# Fitting a nanobody to the surface of a dehydratase

A histidine sat in a loop at one side of the binding site, offering a ring that could both pack and hydrogen-bond, with a phenylalanine next door. It belonged to the target, 3-hydroxyacyl-[acyl-carrier-protein] dehydratase from Chitinophaga, an enzyme of fatty acid synthesis.

Target sequence: MLENSFYTITQEERGDNSIAVTVRLDAGHSIFAGHFPGQPVVPGVCMMQIVKELLDKGTAQNTLLRHGSNIKFLNFIDPVKQPEVNITVQYVAQPDASWKVSANIRFGEIIFFKFQGNFISQTT

The starting binder was a nanobody of 118 residues: EVQLQASGGGLVQPGGSLRLSCAASGITFGIFMMSWYRQAPGKQREVVATIWTEDMPEYQDSVEGRFTISRDMAKNTVYLQMNSLKPEDTAVYFCNADLGSPSRYEYWGQGTQVTVSS

Computed backbone of the complex, before any changes:
Amino acid sequence: MLENSFYTITQEERGDNSIAVTVRLDAGHSIFAGHFPGQPVVPGVCMMQIVKELLDKGTAQNTLLRHGSNIKFLNFIDPVKQPEVNITVQYVAQPDASWKVSANIRFGEIIFFKFQGNFISQTT
Amino acid sequence: EVQLQASGGGLVQPGGSLRLSCAASGITFGIFMMSWYRQAPGKQREVVATIWTEDMPEYQDSVEGRFTISRDMAKNTVYLQMNSLKPEDTAVYFCNADLGSPSRYEYWGQGTQVTVSS
């Protein structure tokens, strides 16, 4: 769980099949220590974890990534220079009870991350 | 520097099992996506499995249910457990570590040969 540790949601808007947030990144988080002195970089695993956490919030379910059909890391995120980003997650229920998911991370005209894929609900 | 040392390949009969290992050094293991790729003779290299976090493994359709990707954070090692092997799984298998930034922090291991034949 990265919410309230790696990032904090400062604004949230929900649609019928979407959740859009503004998040503030914790540039002092231990993930950044020691590996990129002078140029901290948000790892792709963190971007995907945030997408999953927002999807779970939007669907009120615990989901698991089944397949990423299109994953693009377009610009790196330096949390010192870019402490706030906008994240949108769109999800559509499928006949097989999975979710078709599209997500992006951006700020203004800059796009950092795009994702398209499929998630399933975990029964536990 | 960065090293990804893949091992565990070999010759096995159809229906058999193998476990591949990829020991990583020179990176902060927990912040990288780890993947296994394979390349059969005359074919394009293809992703077989990726582990984003312990909660998010991802598999190519043709191996789902037969292969399992996992990792040991204490040993900085990612594994591919391959069960119910088929001749079409014959390939050189490569491990990959990717930070998920534009083309800057991606590393490849040397391949390990897997051959499935009667």

Numbering runs sequentially along each chain and follows no antibody scheme. All structures and binding effects here were predicted by computation, and none was measured. Each design was made from, and compared with, the best one so far, called the parent.

## CDR2 and CDR3 at the target surface

The first design carried Y59->S in CDR2, where the binder's tyrosine only grazed target H67. The predicted effect was neutral, and the parent was kept. Serine made no lasting contact, suggesting that the ring had contributed little to the interface.

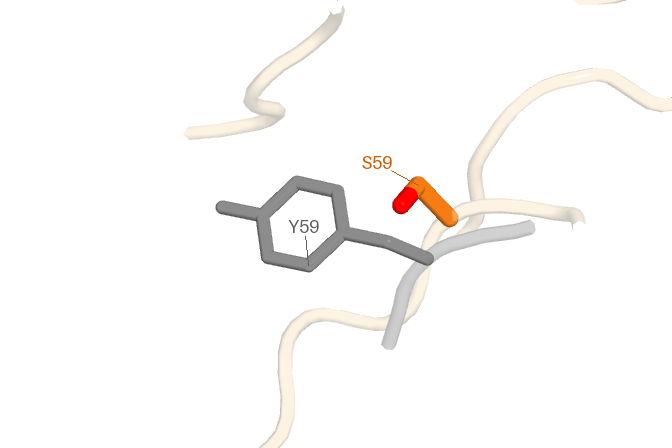
Y59->S, with the old side chain in gray and the new in orange; target residues, blue in other close-ups, were too distant to draw. Throughout, dashed lines are the polar contacts of just the one model drawn; some don't hold up in repeat predictions, and the text doesn't count them.

L99->F changed a CDR3 leucine that rested against target F36 and P43 and shared a backbone-to-backbone hydrogen bond with G44. This design outperformed the parent in silico and replaced it. Phenylalanine kept those interactions and also reached target H35, V41 and V42, although binder W52 lost contact with G44. The broader ring probably filled this largely nonpolar patch more completely.

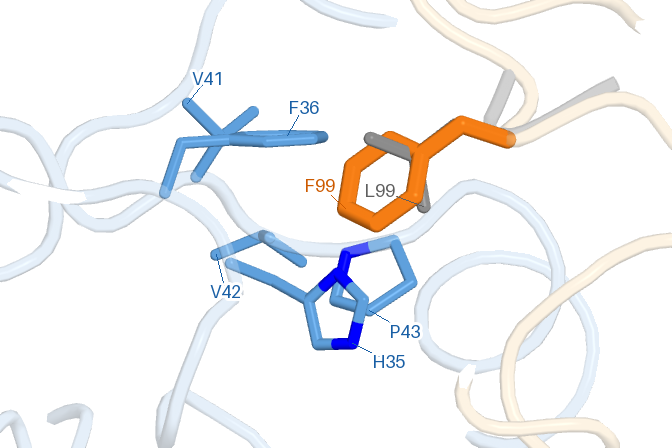
L99->F among target H35, F36, V41, V42 and P43.

## CDR1 beside target H35 and P43

Binder I31 lay against target H35 and P43, and I31->L swapped it for its isomer. The prediction was essentially unchanged. Leucine added a contact with the target's own I31, to no evident benefit.

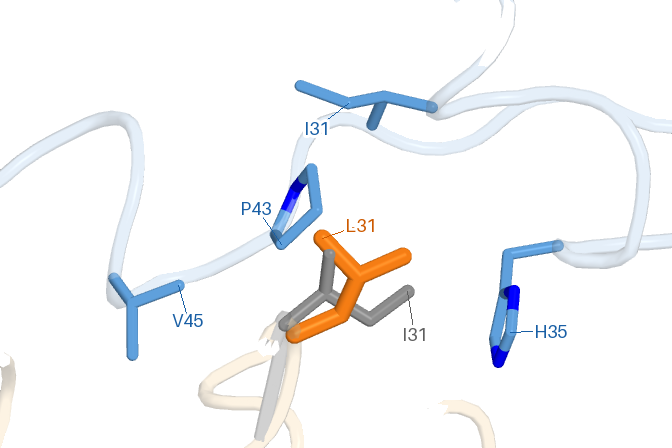
Binder I31->L near target I31, H35, P43 and V45.

I31->W put a much larger side chain in place of the same isoleucine. It too came out level with the parent, so isoleucine stayed. Tryptophan held on to target H35 and P43 and extended to I31 and C46, while binder T28 lost its packing against H35. The gains and the loss may have cancelled.

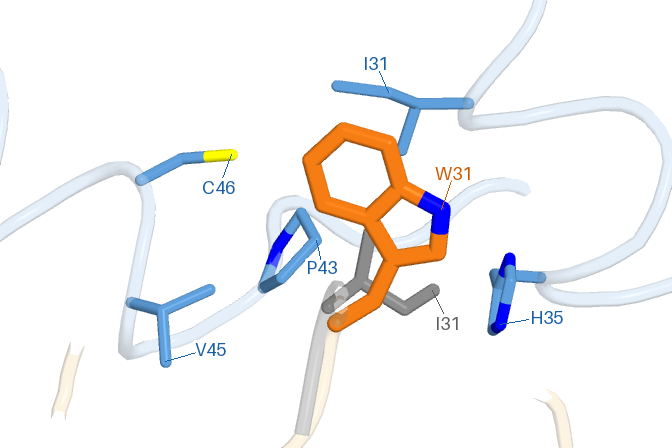
Binder I31->W with target I31, H35, P43, V45 and C46.

## The target strand at H67

In CDR2, E58->D shortened an acidic side chain that leaned on target H67 and hydrogen-bonded to the backbone of G68. The predicted effect was positive, and D58 joined F99 in the parent. Aspartate preserved both interactions and added a hydrogen bond to H67, while binder W52 regained its contact with target G44. The shorter side chain plausibly placed the carboxylate better against the strand.

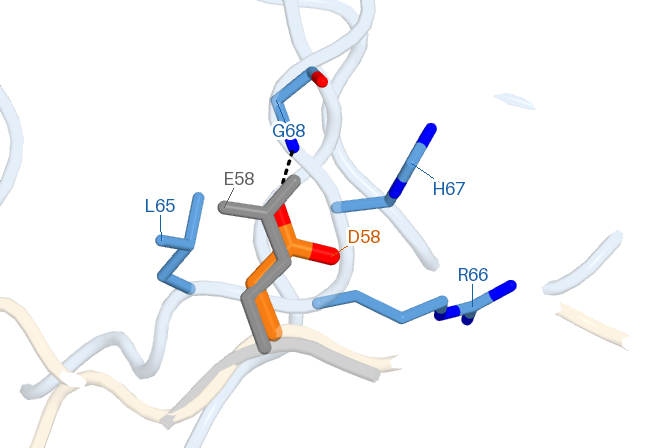
E58->D beside target L65, R66, H67 and G68.

## CDR3 and the loops around target F36

F99->G removed the binder ring that touched target H35, F36, V41, V42 and P43. The design underperformed by a wide margin in silico. No reliable binding pose emerged, which suggested that the ring anchored the interface, though glycine's flexibility could also have hurt.

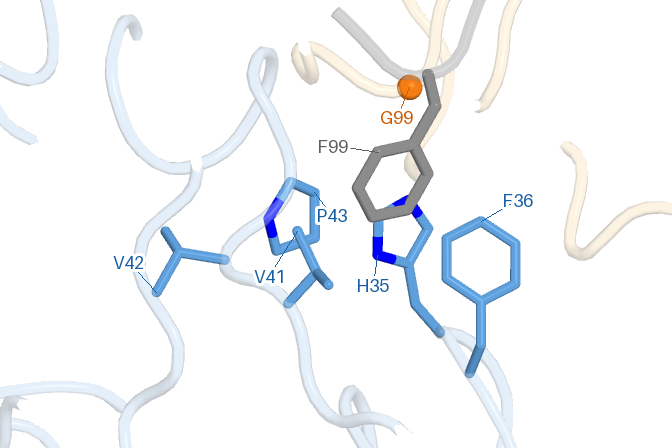
F99->G with target H35, F36, V41, V42 and P43.

F99->V replaced that same ring with a small, branched hydrophobic group. Again the predicted effect was strongly negative, and the nanobody could not be placed with confidence. Hydrophobicity alone seemed insufficient: leucine and phenylalanine probably reached a surface that valine and glycine could not.

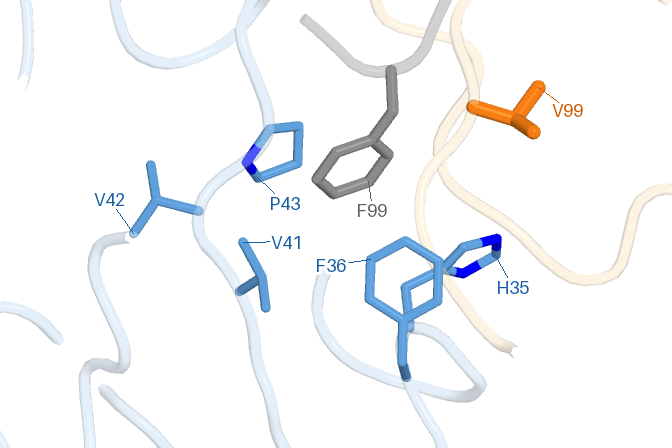
F99->V laid onto the parent's pose, with target H35, F36, V41, V42 and P43.

The next design combined T53->S/S101->L/Y105->R. Binder T53, in CDR2, skimmed target V45 and Q49, while S101 rested on target F76 and Y105 on F36. The combination fell far below the parent in silico. Its pose was too uncertain to read contacts from. Trading an aromatic neighbor of F36 for a charged one may have been costly, but no single mutation could be blamed.

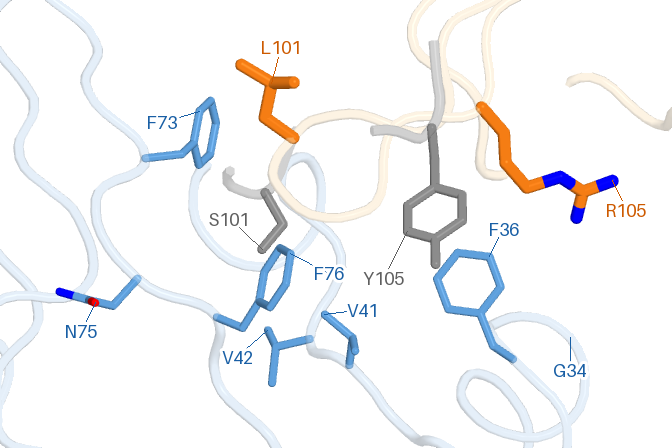
S101->L and Y105->R amid target residues including F36, F73, N75 and F76.

## The rim near target H35 and H67

I31->F/Y59->D/Y105->V altered all three CDRs. In the parent, binder I31 contacted target H35 and P43, Y59 brushed H67, and Y105 lay on F36. The predicted effect was negative. Yet F31 kept its partners and added target I31, D59 lightly touched R66 and H67, and V105 still met F36. These contacts did not explain the decline.

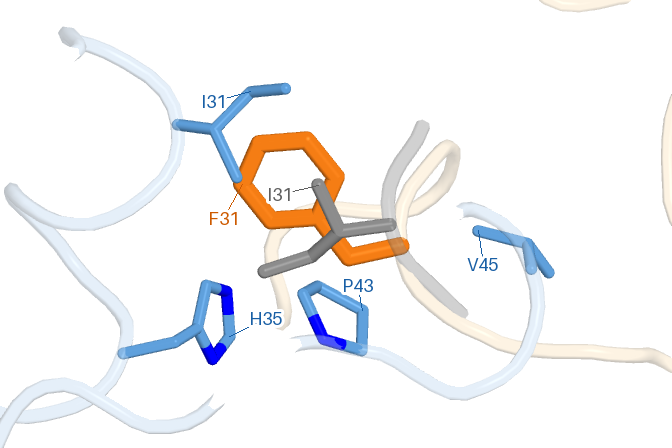
Binder I31->F beside target I31, H35, P43 and V45.

T28->F enlarged a CDR1 threonine that sat against target H35. This design underperformed in silico. Despite its size, phenylalanine made only glancing contact with the histidine, perhaps because the ring could not settle where threonine had.

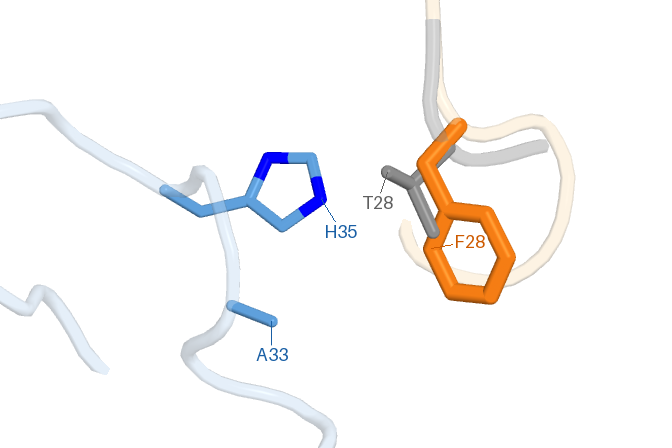
T28->F near target A33 and H35.

T28->S/G30->F/D55->T changed that neighbor of H35 again, along with binder G30 and D55, which just reached target V45 and L64, respectively. Together they had a negative predicted effect. S28 had no steady partner, and F30 and T55 remained marginal. Lost packing on H35 was a possible cause, though the serine was never tested alone.

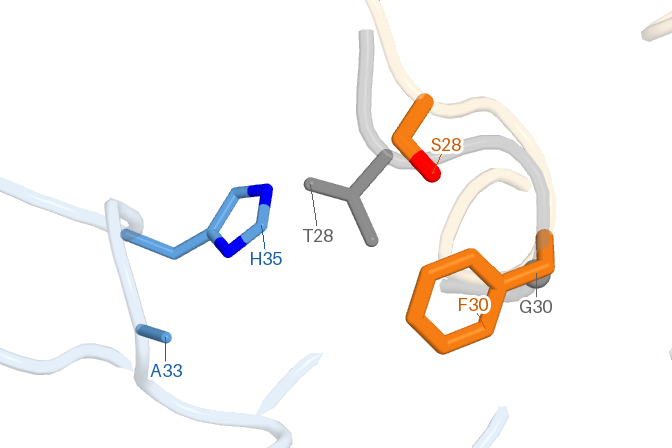
T28->S and G30->F with target A33 and H35.

Y59->F removed only the hydroxyl from the binder tyrosine at the fringe of target H67. In silico, the design underperformed its parent. Phenylalanine touched H67 just as faintly, so the contacts offered no reason why it fared worse when serine had been tolerated in an earlier parent.

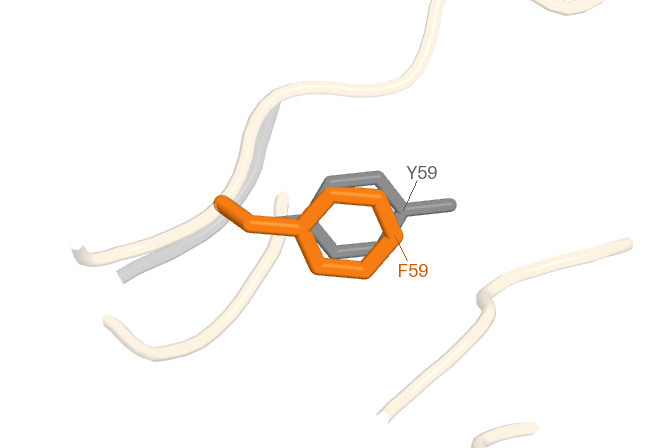
Y59->F, with no target residue near enough to be drawn.

## Side chains facing the histidines and the central helix

D58->N turned an acid into an amide where the binder packed against target H67 and hydrogen-bonded to both H67 and the G68 backbone. The predicted effect was negative and large. Asparagine lost those bonds and merely skimmed R66, H67 and G68. Since glutamate and aspartate had both engaged this strand, the carboxylate itself probably mattered, perhaps helped by the positive charge of nearby target R66.

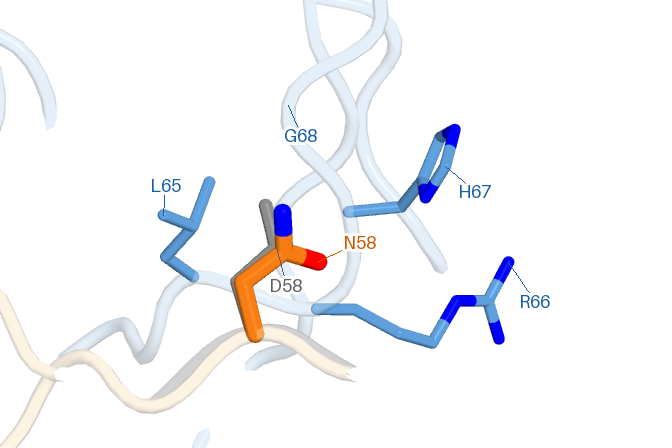
D58->N alongside target L65, R66, H67 and G68.

With T28->D, the binder threonine resting on target H35 became an acid. The design underperformed in silico, although aspartate still packed against the histidine. The contacts left this unexplained; one possibility was the cost of partly shielding a charge from water.

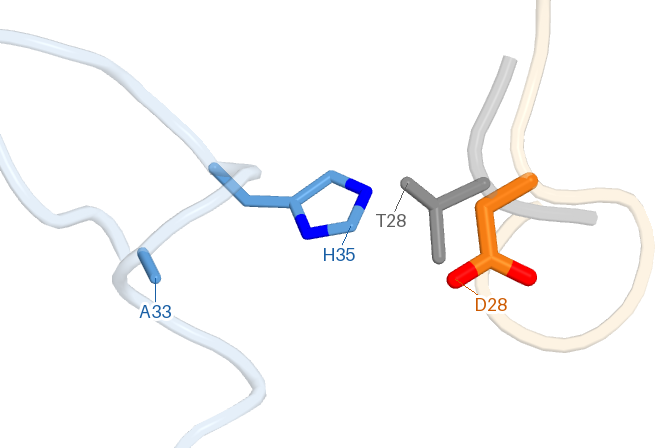
T28->D next to target A33 and H35.

T28->P/F32->Y/W52->Y spanned CDR1 and CDR2. Binder T28 lay on target H35, F32 grazed H35 and V45, and W52 covered G44, V45, M48, I71 and F73. The design outperformed the parent in silico, and all three mutations were kept. P28 maintained the packing on H35, while Y32 both packed against it and formed a hydrogen bond. Y52 occupied a smaller patch of target M48, L65 and I71. The new bond to H35 was an attractive explanation, as was a CDR1 stiffened by proline, but none of these mutations was tested separately.

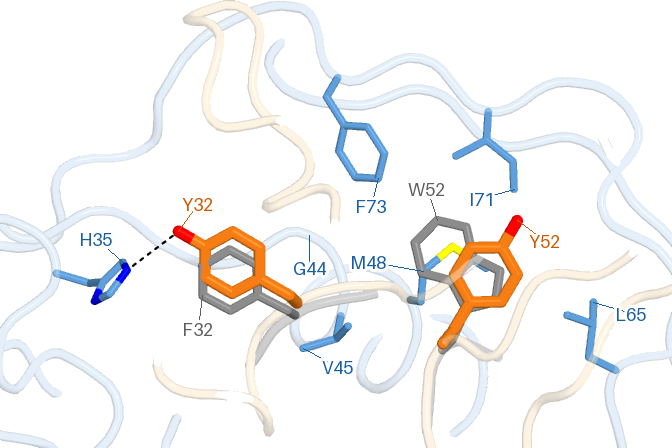
W52->Y and F32->Y with target residues including H35, V45, M48, L65 and I71.

## The whole interface

That design was the best overall and far outperformed the starting nanobody in silico. It carried T28->P/F32->Y/W52->Y/E58->D/L99->F, and its interface was predicted with confidence.

Final sequence: EVQLQASGGGLVQPGGSLRLSCAASGIPFGIYMMSWYRQAPGKQREVVATIYTEDMPDYQDSVEGRFTISRDMAKNTVYLQMNSLKPEDTAVYFCNADFGSPSRYEYWGQGTQVTVSS

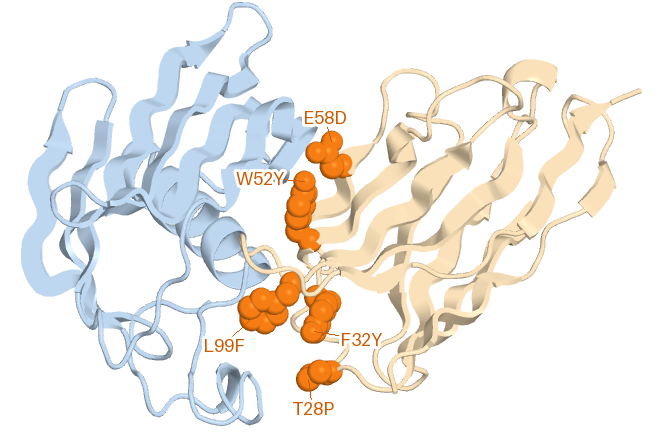
The final complex, with the target in pale blue, the binder in pale orange and the side chains that differ from the start as orange spheres.

The predictions favored two anchors on the binder. One was phenylalanine at 99, spread across target H35, F36 and V41 to P43, with its backbone bonded to G44. The other was a short acid at 58, hydrogen-bonded to target H67 and the G68 backbone. Binder M33, Y52 and M56 supplied largely nonpolar packing on the target's helix and strands, while S101, P102 and Y105 met the loops at F76 and F36. Around target H35, the predictions favored a compact proline at 28 and a hydrogen-bonding tyrosine at 32, though only as a set with Y52.

The clearest things to avoid, by these predictions, were a small side chain at 99 and loss of the charge at 58. Phenylalanine or aspartate at 28 and phenylalanine at 59 were also disfavored, as were both combinations that replaced Y105. Reaching more of the target from binder position 31 brought no predicted gain.